# Substitutions in a nanobody against a Claviceps DUF7770 protein

The target, a DUF7770 domain-containing protein from Claviceps, possibly one domain of it: MSILVHTIEALSVARSEVMDSNWRPIGFNKEDLKETVTDIHVCAYKSVCNADIGDEQRPAVNHWILFLELASHRSVRVDMSPIGFGDKYMQGQILVSSKENALTNNAIHRLSFPTRGNPEVKDIVGLINNKGLQEYTFTPEMIGCRYWVYKVVLHLEGEGLLGSGSADQTWRAIPYYYMDPSGRVELEVEKGTFGLLYESV

The starting binder, a 119-residue nanobody: QVQLQESGGGLVQSGGSLRLSCAASRNVISDFIMGWYRQAPGNQRELVASINRDGITSYVDSVKGRFTISRDIAENTVYLQMNSLNPEDTAVYYCKGFSTGEDVSAMYWGKGTQVTVSS

Numbering is sequential along each chain, with no antibody scheme. In the starting model, the binder's CDR3 paired backbone to backbone with target V48 and N50 and reached toward target Y45, H63, R77 and K99. CDR1 and CDR2 met target I83, G84 and R24, while the framework touched target Y89 and P140.

All structures and binding effects here were computed, not measured. Each variant was compared with its parent, the best design up to that point. Substituted residues always belong to the binder.

## S50M+N52R+R53Y+E102R

In CDR2, S50 grazed target M90, N52 hydrogen-bonded to the target G84 backbone, and R53 grazed target L95. In CDR3, E102 formed a salt bridge with target K99. Introducing these substitutions lowered predicted affinity, and no reliable pose emerged. Reversing the charge facing K99 may have contributed.

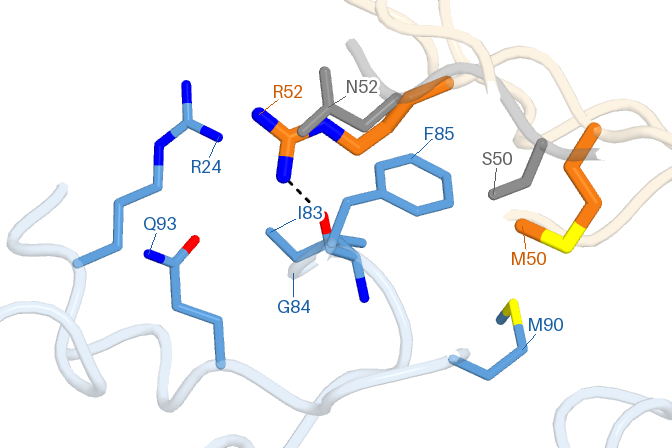
N52R and S50M near target I83, G84, F85 and M90, with old side chains gray, new ones orange and target residues blue. In every panel, a dashed line is a polar contact in that particular model; some don't hold up in repeat predictions, and the text doesn't count them.

## E102D+S105Q

E102 paired with target K99, and S105, also in CDR3, bonded backbone to backbone with target V48. With E102D+S105Q, the binder likely ranked alongside the parent, which was retained. The shorter acid kept the salt bridge, and Q105 kept the backbone pairing while reaching target Y45 and H63. Elsewhere, gains at target F85 may have offset losses at Y89, M90 and P140.

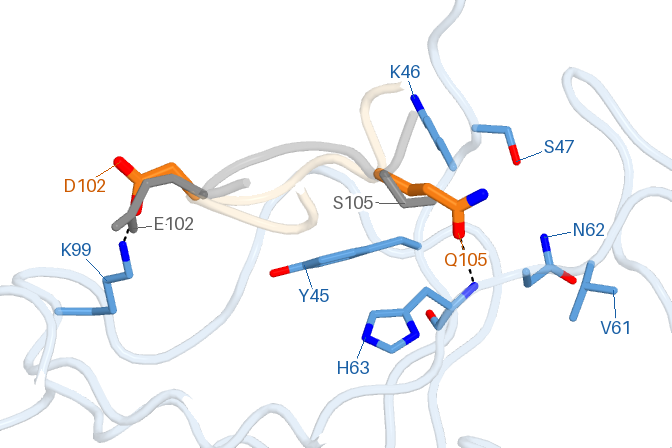
S105Q and E102D beside target Y45, H63 and K99.

## T100R+E102S

T100 in CDR3 rested against target H63, and E102 supplied the charge opposite target K99. The predicted consequence for complex formation was a loss, with no dependable pose. Removing an acid and adding an arginine plausibly suited this surface poorly, given target R77 and K99.

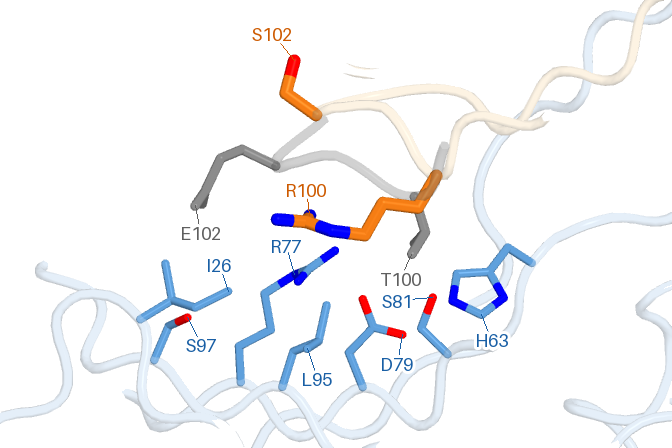
T100R and E102S near target H63, R77 and D79.

## N52Y+T100V

N52 bonded to the target G84 backbone, and T100 touched target H63. Introducing the pair weakened predicted binding and left the pose uncertain. Tyrosine may have been too large for the space, and valine lacks threonine's hydroxyl, but the effects could not be separated.

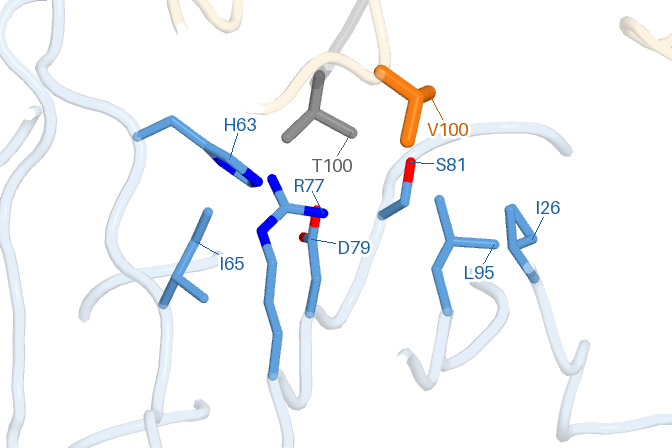
T100V among target H63, R77, D79 and S81.

## S58N+S105Q

S58 in CDR2 lay against target Y89 and bonded to its backbone, while S105 paired with target V48. With both substitutions, the binder likely ranked above the parent, and it became the new parent.

The pose shifted. Q105 added backbone pairing with target K46 and leaned on H63, whereas N58 only brushed target F85 and G86. Binder I33 and Y37 now packed against F85, and framework contacts with target Y89, M90 and P140 disappeared. Since E102D+S105Q had made similar trades without a predicted gain, these contacts did not fully explain the improvement.

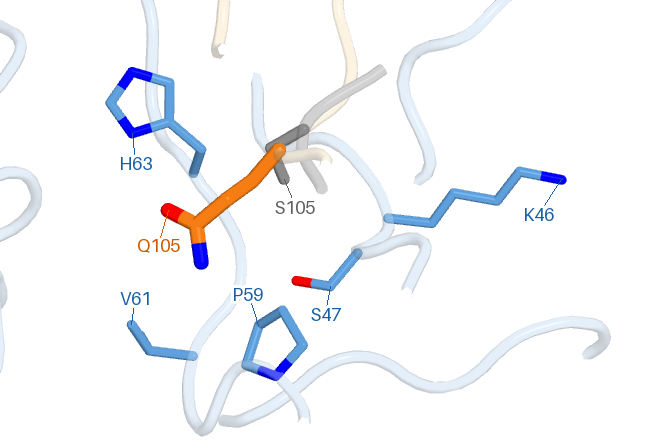
S105Q beside target K46, S47 and H63.

## G35Y+N52Y+F98Y+D103S

G35 in CDR1 grazed target F85, and N52 now bonded to the target I83 backbone. In CDR3, F98 packed against target P82, F85 and M142, while D103 formed a salt bridge with target R77 and a hydrogen bond with T104. The predicted result was a large loss, without a trustworthy pose. Crowding around F85 and removal of the salt bridge were both plausible causes.

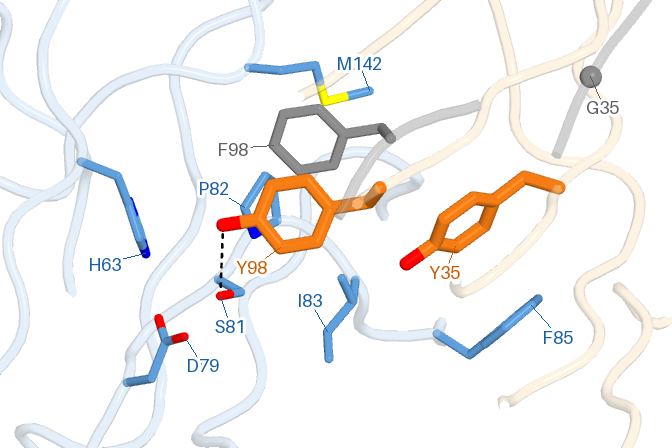
F98Y and G35Y near target P82, F85 and M142.

## F98L+V104G

F98 touched target P82, F85 and M142, and V104 in CDR3 lay against target V48. Introducing these substitutions reduced predicted affinity. L98 retained only F85, and G104 merely brushed target Y45. Binder S50 gained a bond to the F85 backbone, but binder T100 and D103 lost bonds to target D79 and T104. Trimming both side chains probably cost more packing than this parent could recover.

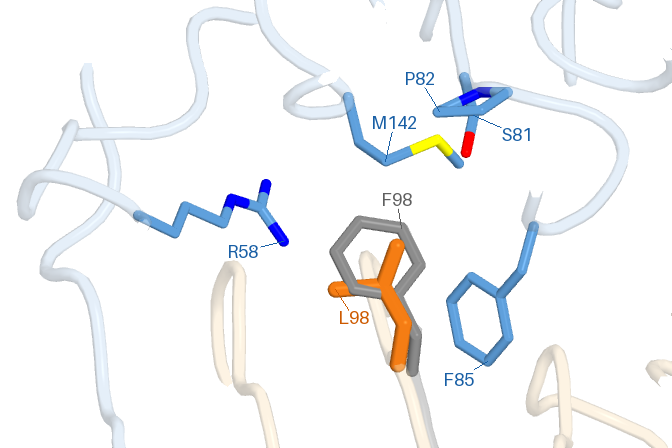
F98L beside target P82, F85 and M142.

## G35R+G101N

G35 sat at the edge of target F85, and G101 in CDR3 at the edge of target R77. With G35R+G101N, the binder likely ranked far below the parent, and no pose was convincing. A long, charged side chain at 35 may have intruded on the space F85 occupied.

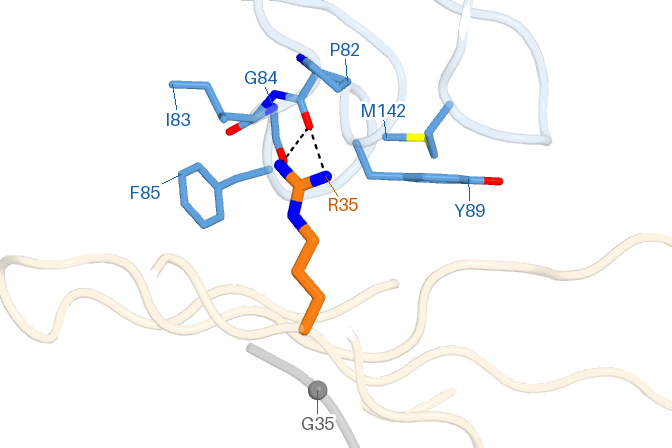
G35R near target G84, F85 and Y89.

## G97L+G101A+D103N+A106D

Within CDR3, G97, G101 and A106 lightly touched target F85, R77 and V48, respectively, and D103 paired with R77. Predicted complex formation suffered a large loss, and the pose was unresolved. Neutralizing D103 and putting a charge beside the nonpolar V48 could each have hurt.

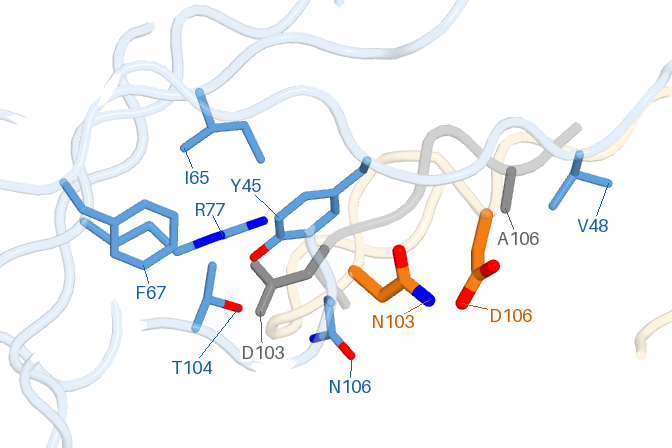
D103N and A106D near target Y45, V48, R77 and T104.

## I33V+T100S+G101V+D103H

I33 in CDR1 covered target I83, G84 and F85. T100 hydrogen-bonded to target R77, D79 and S81, G101 grazed R77, and D103 bridged to it. Introducing this set sharply lowered predicted affinity, leaving no reliable pose. Reduced packing at 33 and 100 may have compounded the loss of the acid.

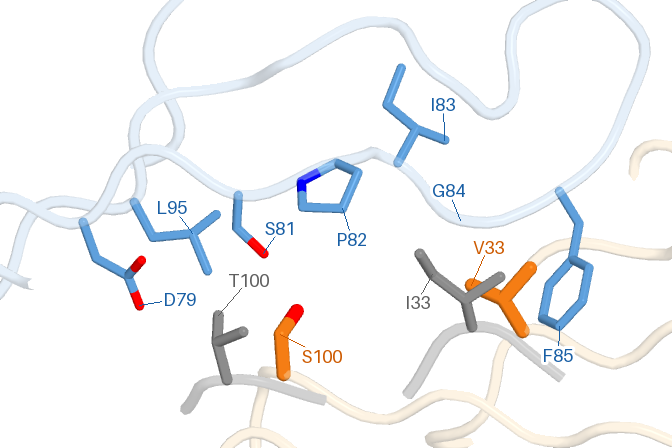
T100S and I33V near target D79, S81, I83 and F85.

## F32Y+R53Y

F32 in CDR1 had no steady target contact. R53 lay against target R24 and L95 and bonded to target S81 and the P82 backbone. With F32Y+R53Y, the binder likely ranked above the parent and replaced it.

Y53 kept the packing but gave up those bonds, and Y32 still made no lasting contact. Binder S50 gained a bond to the target F85 backbone, and binder N52 and V60 settled against target I83 and D87. Removing a positive charge beside R24 may have helped, although neither substitution was tested alone.

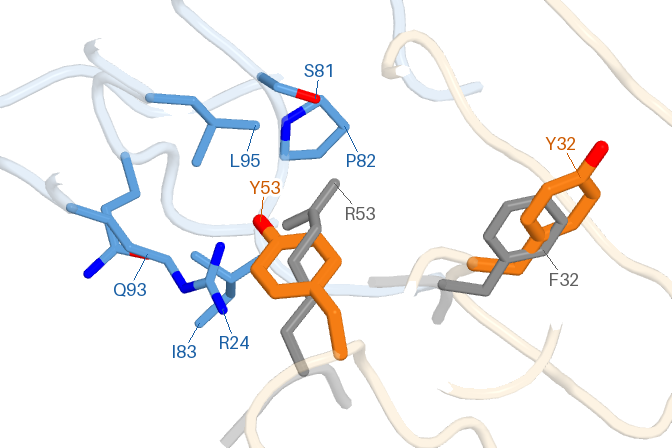
R53Y and F32Y, with target R24, Q93 and L95.

## N52F+M107V

N52 packed against target I83 and bonded to its backbone. M107 in CDR3 paired with the target V48 backbone and rested on target R58 and P59. The predicted effect on the complex was a large loss.

F52 touched target R24 and I83 but could not form the side-chain hydrogen bond. V107 kept only the backbone pairing. The pose shifted, pulling binder I33 and Y37 off target F85, which probably added to the cost.

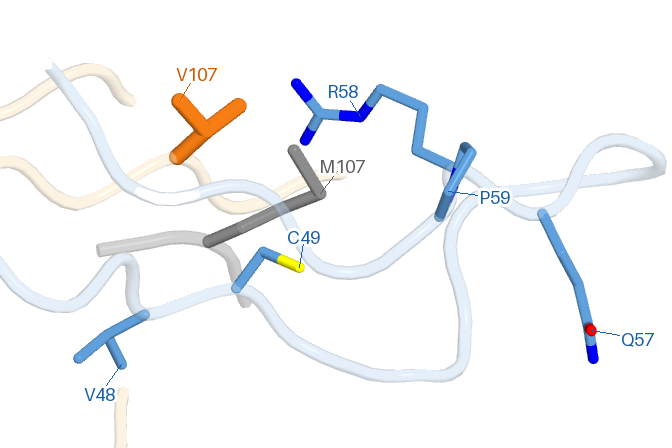
M107V beside target V48, R58 and P59.

## M34L+G35A

Both CDR1 residues only skimmed target F85. Introducing M34L+G35A greatly weakened predicted binding. L34 had no steady contact, and A35 packed against F85, while binder Y37, L47 and R45 lost contacts with target F85, G86 and Q57, respectively. Even a methyl group at 35 may have stopped F85 from seating against the framework, though M34L could also have disturbed the nanobody's core.

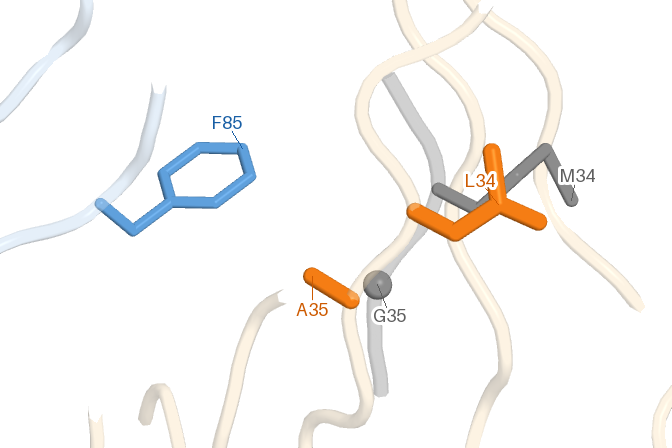
G35A and M34L beside target F85.

## N58S+D103E

N58 now bonded to the target F85 backbone and touched M90. D103 hydrogen-bonded to target Y45 and bridged to R77. With N58S+D103E, the binder likely ranked far below the parent. S58 merely brushed F85, and E103 engaged only target N106. Binder D61 also lost its salt bridge with target K88. Side-chain length seemed to matter, since glutamate kept the charge yet missed R77.

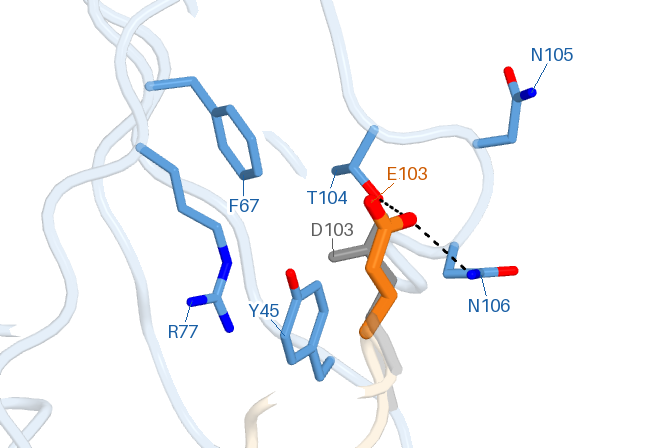
D103E among target Y45, R77, T104 and N106.

## F98L+G101F+E102D+V104G

F98 packed against target F85 and M142, and V104 against target V48 and N106. G101 and E102 only grazed target R77 and N106, respectively. The predicted consequence was a gain, and this variant became the parent.

F101 reached target I26, and the backbones of F101 and D102 bonded to target R77. L98 held F85, while G104 made only faint contacts. Binder A106 packed against target V48, and binder Y53 bonded to target Q93. F98L+V104G had been unfavorable in an earlier parent, so context evidently mattered. Glycine may have let the loop adjust while F101 supplied new nonpolar contact.

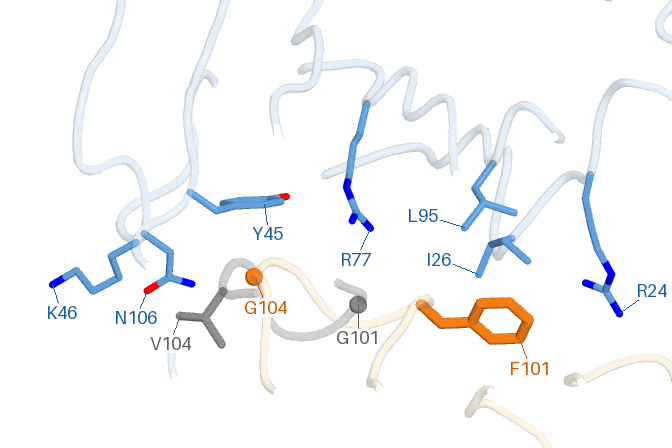
V104G and G101F near target I26, Y45, R77 and N106.

## S50A+G104D

S50 packed against target F85 and bonded to its backbone, while G104 skimmed target Y45, R77 and N106. Introducing the pair sharply reduced predicted affinity, and no pose was dependable. Alanine removed the bonding hydroxyl, and aspartate may have fitted poorly in the remodeled loop.

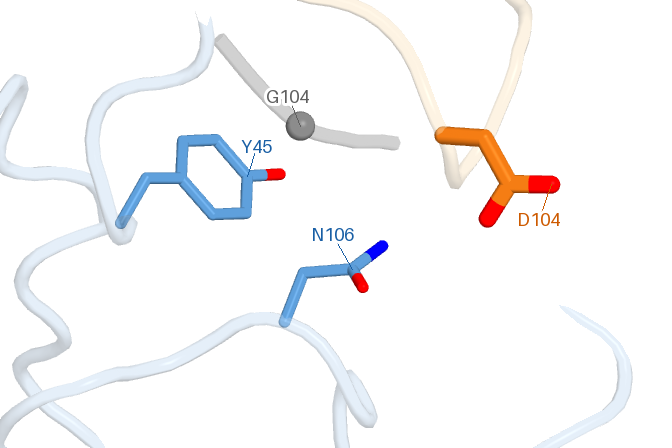
G104D laid onto the parent's pose, beside target Y45 and N106.

## F101D+D103I

F101 lay against target I26, and D103 hydrogen-bonded to target Y45, T104 and N106. With F101D+D103I, the binder likely ranked far below the parent. D101 kept its backbone bond to target R77 but lost I26, and I103 made only glancing contacts. The swap apparently put a charge where a ring had packed and a hydrocarbon where hydrogen bonds had formed.

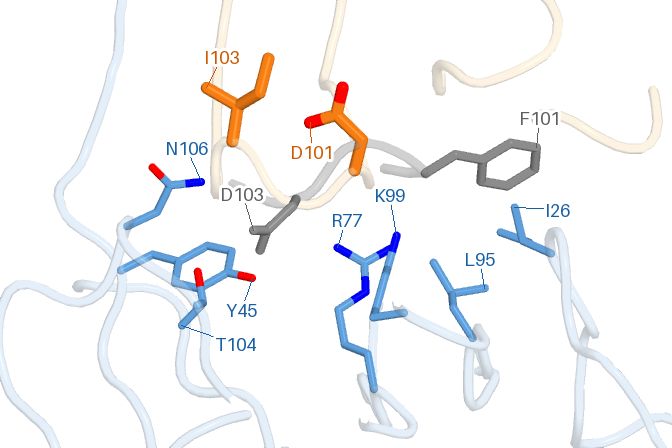
D103I and F101D near target I26, Y45, R77 and T104.

## The resulting design

The best design carried F32Y+R53Y+S58N+F98L+G101F+E102D+V104G+S105Q. It was predicted to bind far better than the start, with a confidently modeled interface.

Its sequence: QVQLQESGGGLVQSGGSLRLSCAASRNVISDYIMGWYRQAPGNQRELVASINYDGITNYVDSVKGRFTISRDIAENTVYLQMNSLNPEDTAVYYCKGLSTFDDGQAMYWGKGTQVTVSS

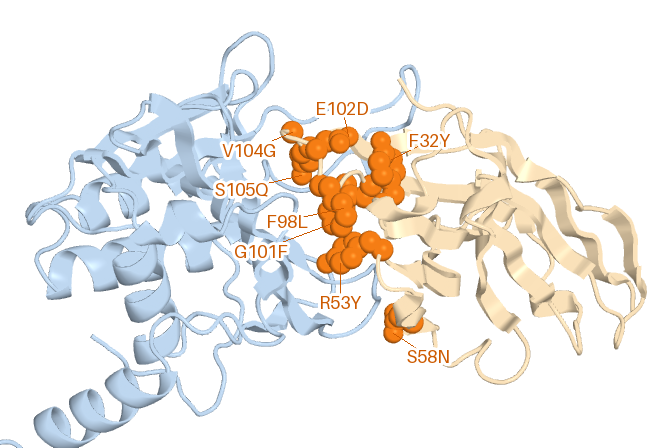
The whole final complex, with the target pale blue, the binder pale orange and side chains that differ from the start as orange spheres.

## What this target wants from a binder

The predictions favored a nonpolar cradle for target F85, built from binder I33, Y37, L47 and L98, with G35 apparently leaving room. Short polar side chains, binder S50, N52 and N58, bonded to that target loop's backbone. Binder Y53 and D54 suited target R24, and binder D61 paired with target K88.

In CDR3, the models favored a ring at 101 against target I26, an acid at 102, and aspartate at 103 for target Y45 and T104. Binder Q105 rested on target H63, while binder M107 and W109 held target V48 and N50 through backbone bonds.

The predictions argued against any side chain at 35, bulk at 52, and replacing T100 or D103, because every such variant fared worse. All substitutions came in combinations, so these preferences remain inferences, and a change disfavored in one parent may suit another.